# Substitutions in a minibinder against the Der KH-like domain

The target was the KH-like domain of the GTPase Der from Mycoplasmopsis pulmonis.

Target sequence: REIKQNLLNDLLVDMQTMNPLTFKGKKLEIKHIKKTNDPVPTFLLFVNNPNIVHFSYLRYIENQIRDYFDFTGCPINLVLKKNK

Starting binder sequence: DDAERLIRRIRGAQDPLAERVARKLRFLRGFLEHVKDPDVREMVRAILKGDEKAMRRLKKEFRKKGDKRSMYLVRLAEMVERLLEKARKNGVSN

Structure prediction before any mutation:
């Protein structure tokens, strides 16, 4: 199932506007989200510091993607990438 | 659930905006489980229920706050209200 990039950008704006990501007083920024063409839908999250992303934040993002794009009950993968 | 009932109502507007708003309503449903601020919770619940009376009152309060989160909620409430009005003009009502 194909997801348009502008919809991923909308979700990114929504998540960071309504729930700014903070870990131990440091702001976590997701700069970009990209979907791959893998058989299991895989989402690359380009963040400013992948080493400080708490696992509970990954779970939250995963659930938001499932709800936003109606993947409820479907396996999806999140992969953290360091943004340039 | 309230979000899915509202989504069905706004689709009666037969407006491409309805699907964008539907995705934002699903986002708000998930967000509600993580927010503790009672004013924000009240506004989000009003939006998800399509409670136009509550939304009109709360929009005035949230406009005064003026921060990004408040204005996001104000604008989403306005989109829901417009879509509900369009749906009523097409003969869809709740």
């Amino acid at each position: 199932r194909e997801i348009k990039q502008n919809l991923l950008n909308d979700l990114l704006v929504d998540m960071q506007t309504m729930n700014p990501l903070t870990f131990k007083g440091k702001k976590l920024e997701i700069k970009h989200i990209k979907k791959t063409n893998d058989p299991v839908p895989t989402f690359l999250l380009f963040v400013n510091n992948p080493n400080i992303v708490h696992f509970s934040y990954l779970r939250y993002i995963e659930n938001q993607i499932r709800d936003y794009f109606d993947f409820t009950g479907c396996p999806i993968n999140l992969v953290l990438k360091k943004n340039k | 659930d309230d979000a899915e009932r509202l989504i069905r109502r706004i689709r009666g507007a037969q407006d491409p905006l309805a699907e964008r708003v539907a995705r934002k309503l699903r986002f708000l449903r998930g967000f509600l489980e993580h927010v503790k601020d009672p004013d924000v919770r009240e506004m989000v619940r009003a939006i998800l229920k399509g409670d136009e009376k509550a939304m009109r009152r709360l929009k005035k309060e949230f406009r005064k706050k003026g921060d990004k989160r408040s204005m996001y909620l104000v604008r989403l409430a306005e989109m829901v209200e417009r879509l509900l009005e369009k749906a009523r003009k097409n003969g869809v009502s709740n």

All structures and binding outcomes were computed, and none was tested experimentally.

## The surface around target M18 and D14

With F31M, in binder helix 2, predicted binding stayed about level. F31 had rested against target M18 and N19, whereas methionine reached only M18. A flexible nonpolar side chain apparently sufficed here, but the starting design remained the running best.

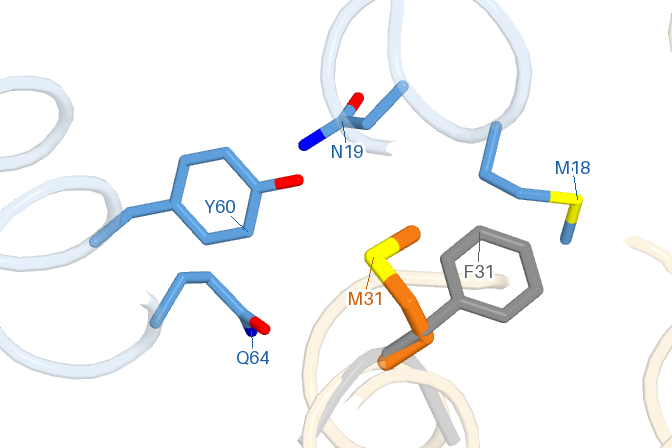
F31M beside target M18, N19, Y60 and Q64, with the old side chain in gray, the new one in orange and target residues in blue. Throughout, dashed lines are the polar contacts of just the one model drawn; the text follows the consensus of the predictions, so the two can differ.

The next variant combined K24M and F31Y. Relative to the running best, its modeled affinity was lowered. Uncharged M24, in helix 2, gave up the lysine's salt bridge to target D14. Y31 formed a hydrogen bond to the target M18 backbone, while binder R69 lost its own. A new salt bridge between binder R23 and target D10 apparently did not compensate.

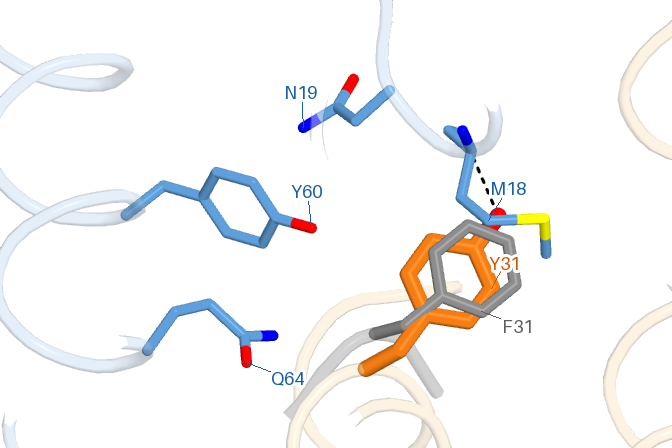
F31Y near target M18, N19, Y60 and Q64.

For F31Y with R69A, the predicted result was little change in binding. Y31 preserved the packing against target M18 and N19, and A69, in helix 5, still touched M18 without bonding to its backbone. That bond thus seemed dispensable, and the tolerance of tyrosine suggested that K24M had been the liability in the preceding variant. Neither pair was kept.

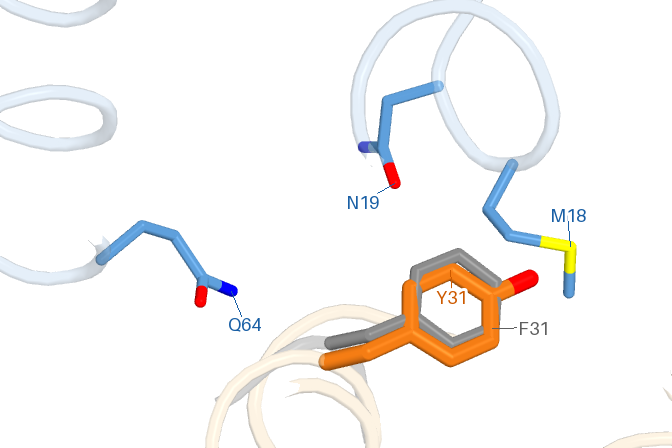
F31Y alongside target M18, N19 and Q64.

Checked in silico, F27R looked like a downgrade. F27, in helix 2, had nestled among target D14, M15, M18, Q64 and Y68. Arginine instead paired with target D10 and D14 and lay against L11, while binder L28 and F31 picked up some of the abandoned contacts. The new salt bridges were probably a poor exchange for an aromatic ring among methionines and a tyrosine.

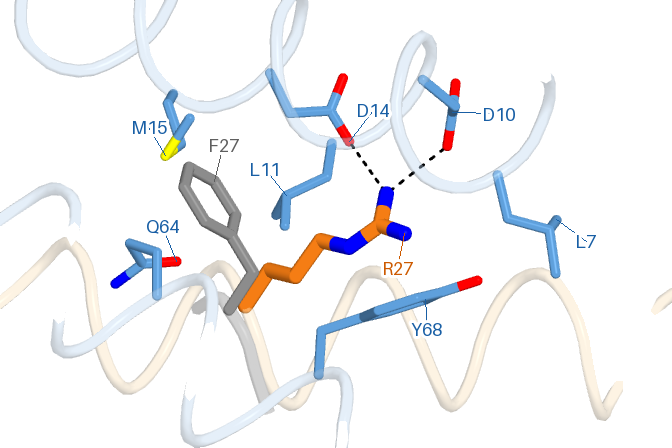
F27R among target L7, D10, L11, D14, M15, Q64 and Y68.

## The binder's N terminus and helix 2 face

The finding for D1S was that predicted binding improved, and this variant became the running best. Neither residue at this N-terminal loop position made a lasting contact with the target, so the contacts did not explain the gain.

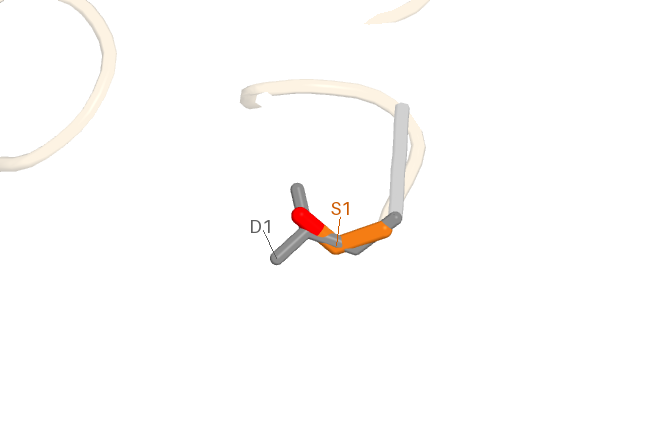
D1S, with no target residue near enough to be drawn.

Given K24H and F31L, computed binding dropped sharply. In the running best, K24 bridged to both target D10 and D14, and F31 lay against M18 and N19. The variant could not be placed reliably on the target, so its contacts were unknown. Replacing lysine with a shorter, mostly neutral histidine plausibly removed useful charge pairing, although F31L may also have contributed.

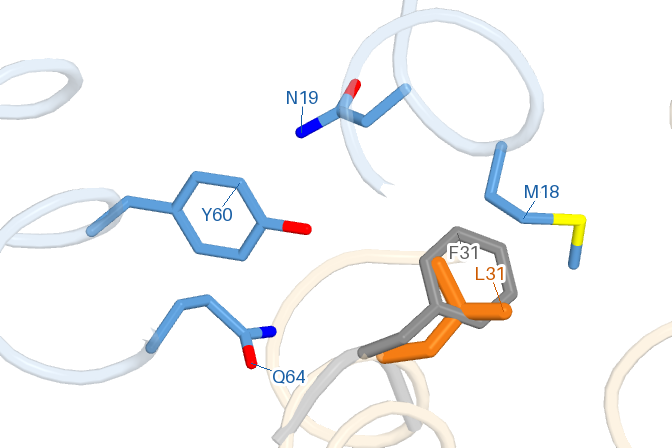
F31L, with the variant superimposed on the earlier design's pose, near target M18, N19, Y60 and Q64.

Another variant carried F27Y. Its expected affinity was lower than that of the running best. Tyrosine retained the ring's packing partners and added a hydrogen bond to the target D14 backbone, but the bond from its own backbone to target Q64 disappeared. The site may have accommodated the extra hydroxyl only at some cost in fit or desolvation.

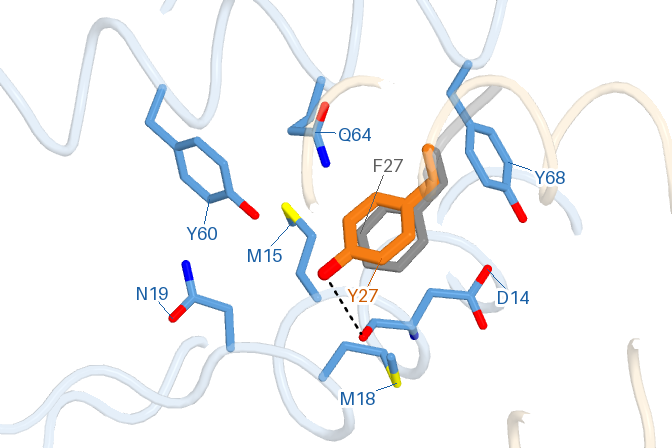
F27Y among target D14, M15, M18, Q64 and Y68.

For R20V, the verdict was that predicted binding worsened. R20, in helix 2, had formed a salt bridge with target D10, whereas valine made no persistent contact. It presumably lacked both the reach and the charge to engage that carboxylate.

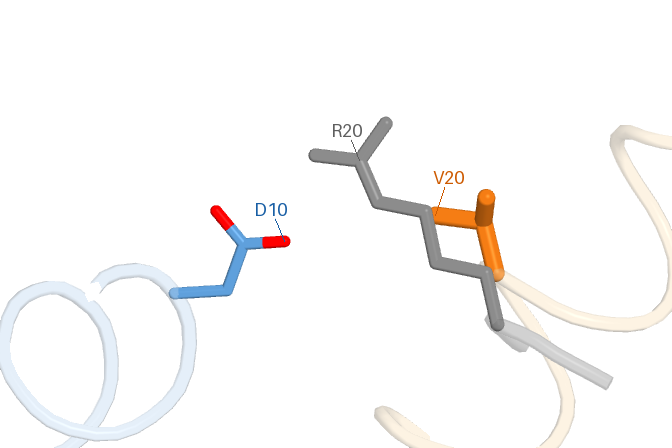
R20V and target D10.

## Helix 2 and the target's Y60–Y68 stretch

Evaluated computationally, G30R with E42R appeared to be an upgrade, and both joined D1S in the running best. G30, in helix 2, had only grazed target Q64 and D67. Arginine extended along Y60, N63, Q64 and D67 and formed a salt bridge with D67. Binder position 42, in helix 3, had no stable contact before or after. Filling the space beside glycine was therefore the more plausible explanation, although neither substitution was examined alone.

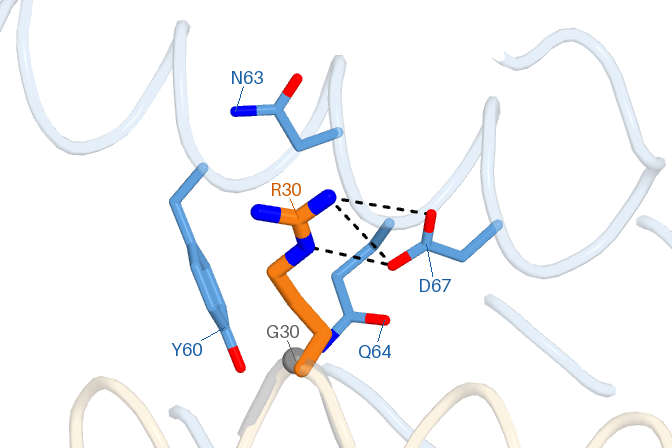
G30R beside target Y60, N63, Q64 and D67.

The finding for R20Y with H34W was that modeled binding deteriorated. Y20 lost the salt bridge to target D10. Farther along helix 2, W34 kept the histidine's contact with target Y60 and also reached R59, but binder R30 parted from Y60 and binder F27 from target Y68. The lost charge, the bulky indole or both could have been responsible.

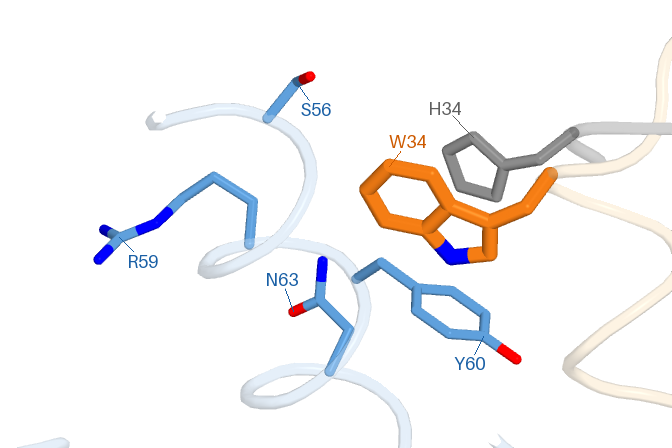
H34W near target S56, R59, Y60 and N63.

With F27L alone, predicted binding fell. Leucine still met target L11, D14, Q64 and Y68, but lost M15, M18 and the backbone hydrogen bond to Q64. Binder R30 also left target Y60. Hydrophobicity by itself seemed insufficient without the breadth of the phenyl ring.

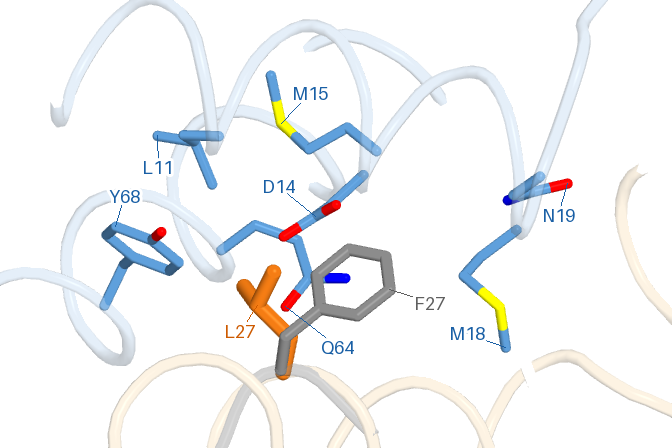
F27L among target L11, D14, M15, M18, Q64 and Y68.

## Helices 2 and 5, on and off the contact face

R29K and M71R were considered together. Relative to the running best, computed affinity was raised, and both were carried forward. Neither position, in helices 2 and 5 respectively, held a consistent target contact before or after. Binder R30 stopped packing against target D67 but kept its salt bridge. These contacts offered no explanation for the improvement.

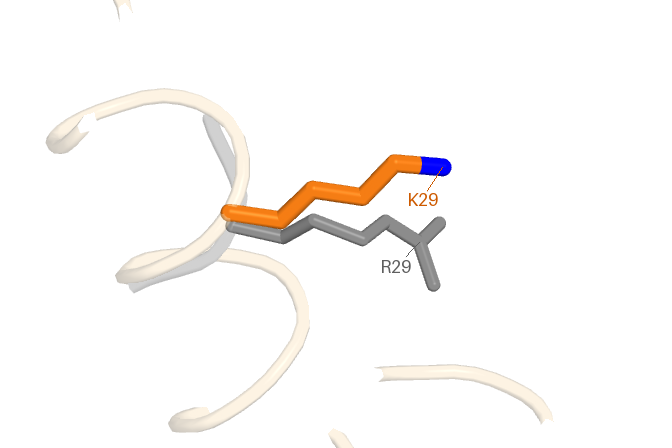
R29K, with no target residue within drawing range.

For F27L with E78D, the predicted result was weaker binding. This time leucine retained target M18, which binder L28 also touched, yet M15 and the backbone bond to Q64 were again lost. Position 78, in helix 5, made no sustained contact with either side chain. The outcome matched that of F27L alone, suggesting the same cause.

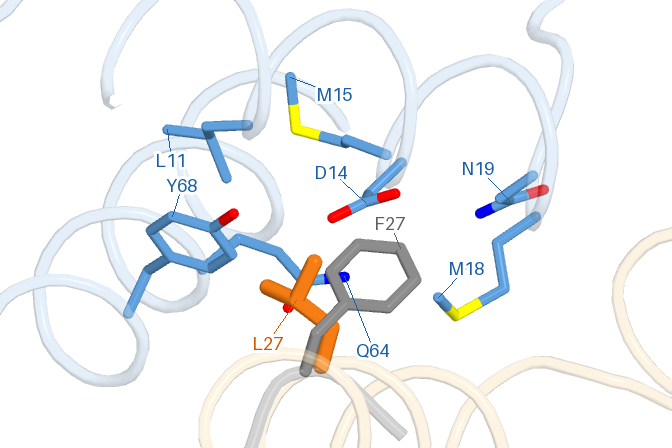
F27L with target L11, D14, M15, M18, Q64 and Y68.

In the models, R20Y with Y72H looked like a step down. Y20 merely brushed target D10, where arginine had made a salt bridge. In helix 5, H72 stayed against target T17 and M18 but lost the tyrosine's hydrogen bond and packing with D14. Binder K24 gained packing on D14, apparently too little to offset the losses at these aspartates.

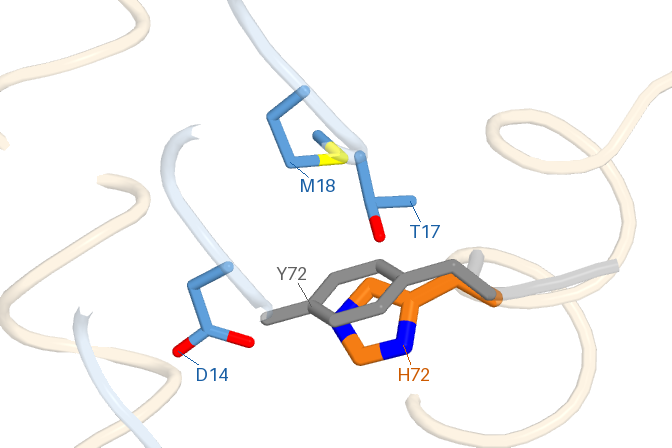
Y72H beside target D14, T17 and M18.

The conclusion for F27Q with R30Y was that predicted binding deteriorated greatly. Q27 touched target D14 and Y68 and hydrogen-bonded to Q64, but abandoned the nonpolar L11, M15 and M18. Y30 covered target Y60, N63 and Q64 without the salt bridge to D67. Binder R26, F31 and H34 also lost their respective contacts with target D67, N19 and Y60, suggesting that the pair loosened much of helix 2.

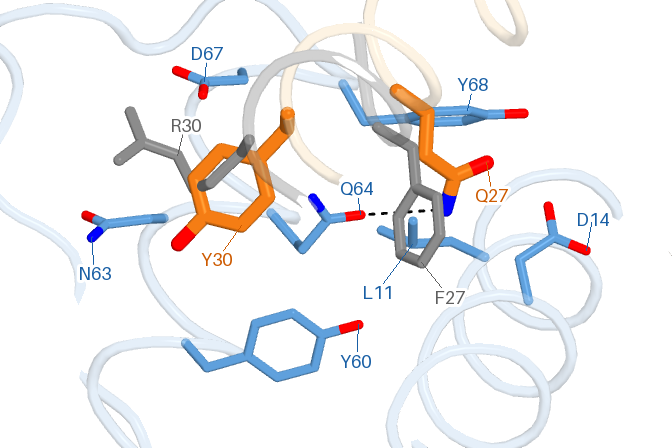
F27Q and R30Y among target L11, D14, Y60, N63, Q64, D67 and Y68.

Given R20H, expected binding dropped. Histidine held no lasting target contact, and the salt bridge to target D10 vanished, although binder K24 gained packing on D14. As with valine and tyrosine, the absence of a long, positive side chain was the probable cause.

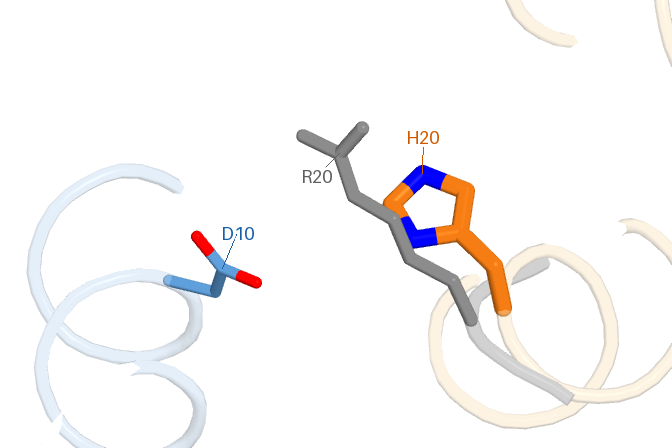
R20H and target D10.

## The interface as a whole

The best design overall carried D1S, R29K, G30R, E42R and M71R. It was predicted to bind far better than the starting design, and its interface was modeled with confidence.

Final binder sequence: SDAERLIRRIRGAQDPLAERVARKLRFLKRFLEHVKDPDVRRMVRAILKGDEKAMRRLKKEFRKKGDKRSRYLVRLAEMVERLLEKARKNGVSN

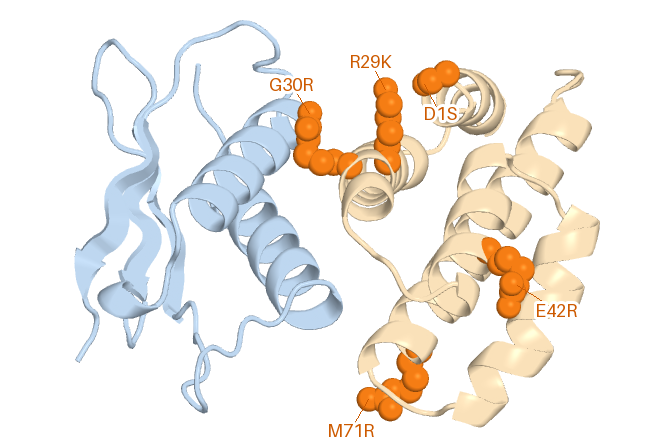
The final complex, with the target in pale blue, the binder in pale orange and side chains that differ from the start as orange spheres.

The predictions favored an aromatic center flanked by positive charges. At binder position 27, phenylalanine fitted against target L11, M15, M18 and Y68, and it outperformed leucine, tyrosine and arginine. Around it, the long, basic side chains of binder R20, K24 and R30 paired with target D10, D14 and D67, respectively. The evidence was clearest for R20, since the other two were changed only in pairs. The same caveat applied to binder Y72, which combined a hydrogen bond to target D14 with packing against T17 and M18.

Binder position 31 was more permissive, accepting methionine or, alongside R69A, tyrosine. Some gains also arose away from the interface, without an evident structural reason. Overall, the predictions favored keeping F27, Y72 and the basic residues facing the target's aspartates, and avoiding both neutral replacements for those charges and smaller or more polar side chains at position 27.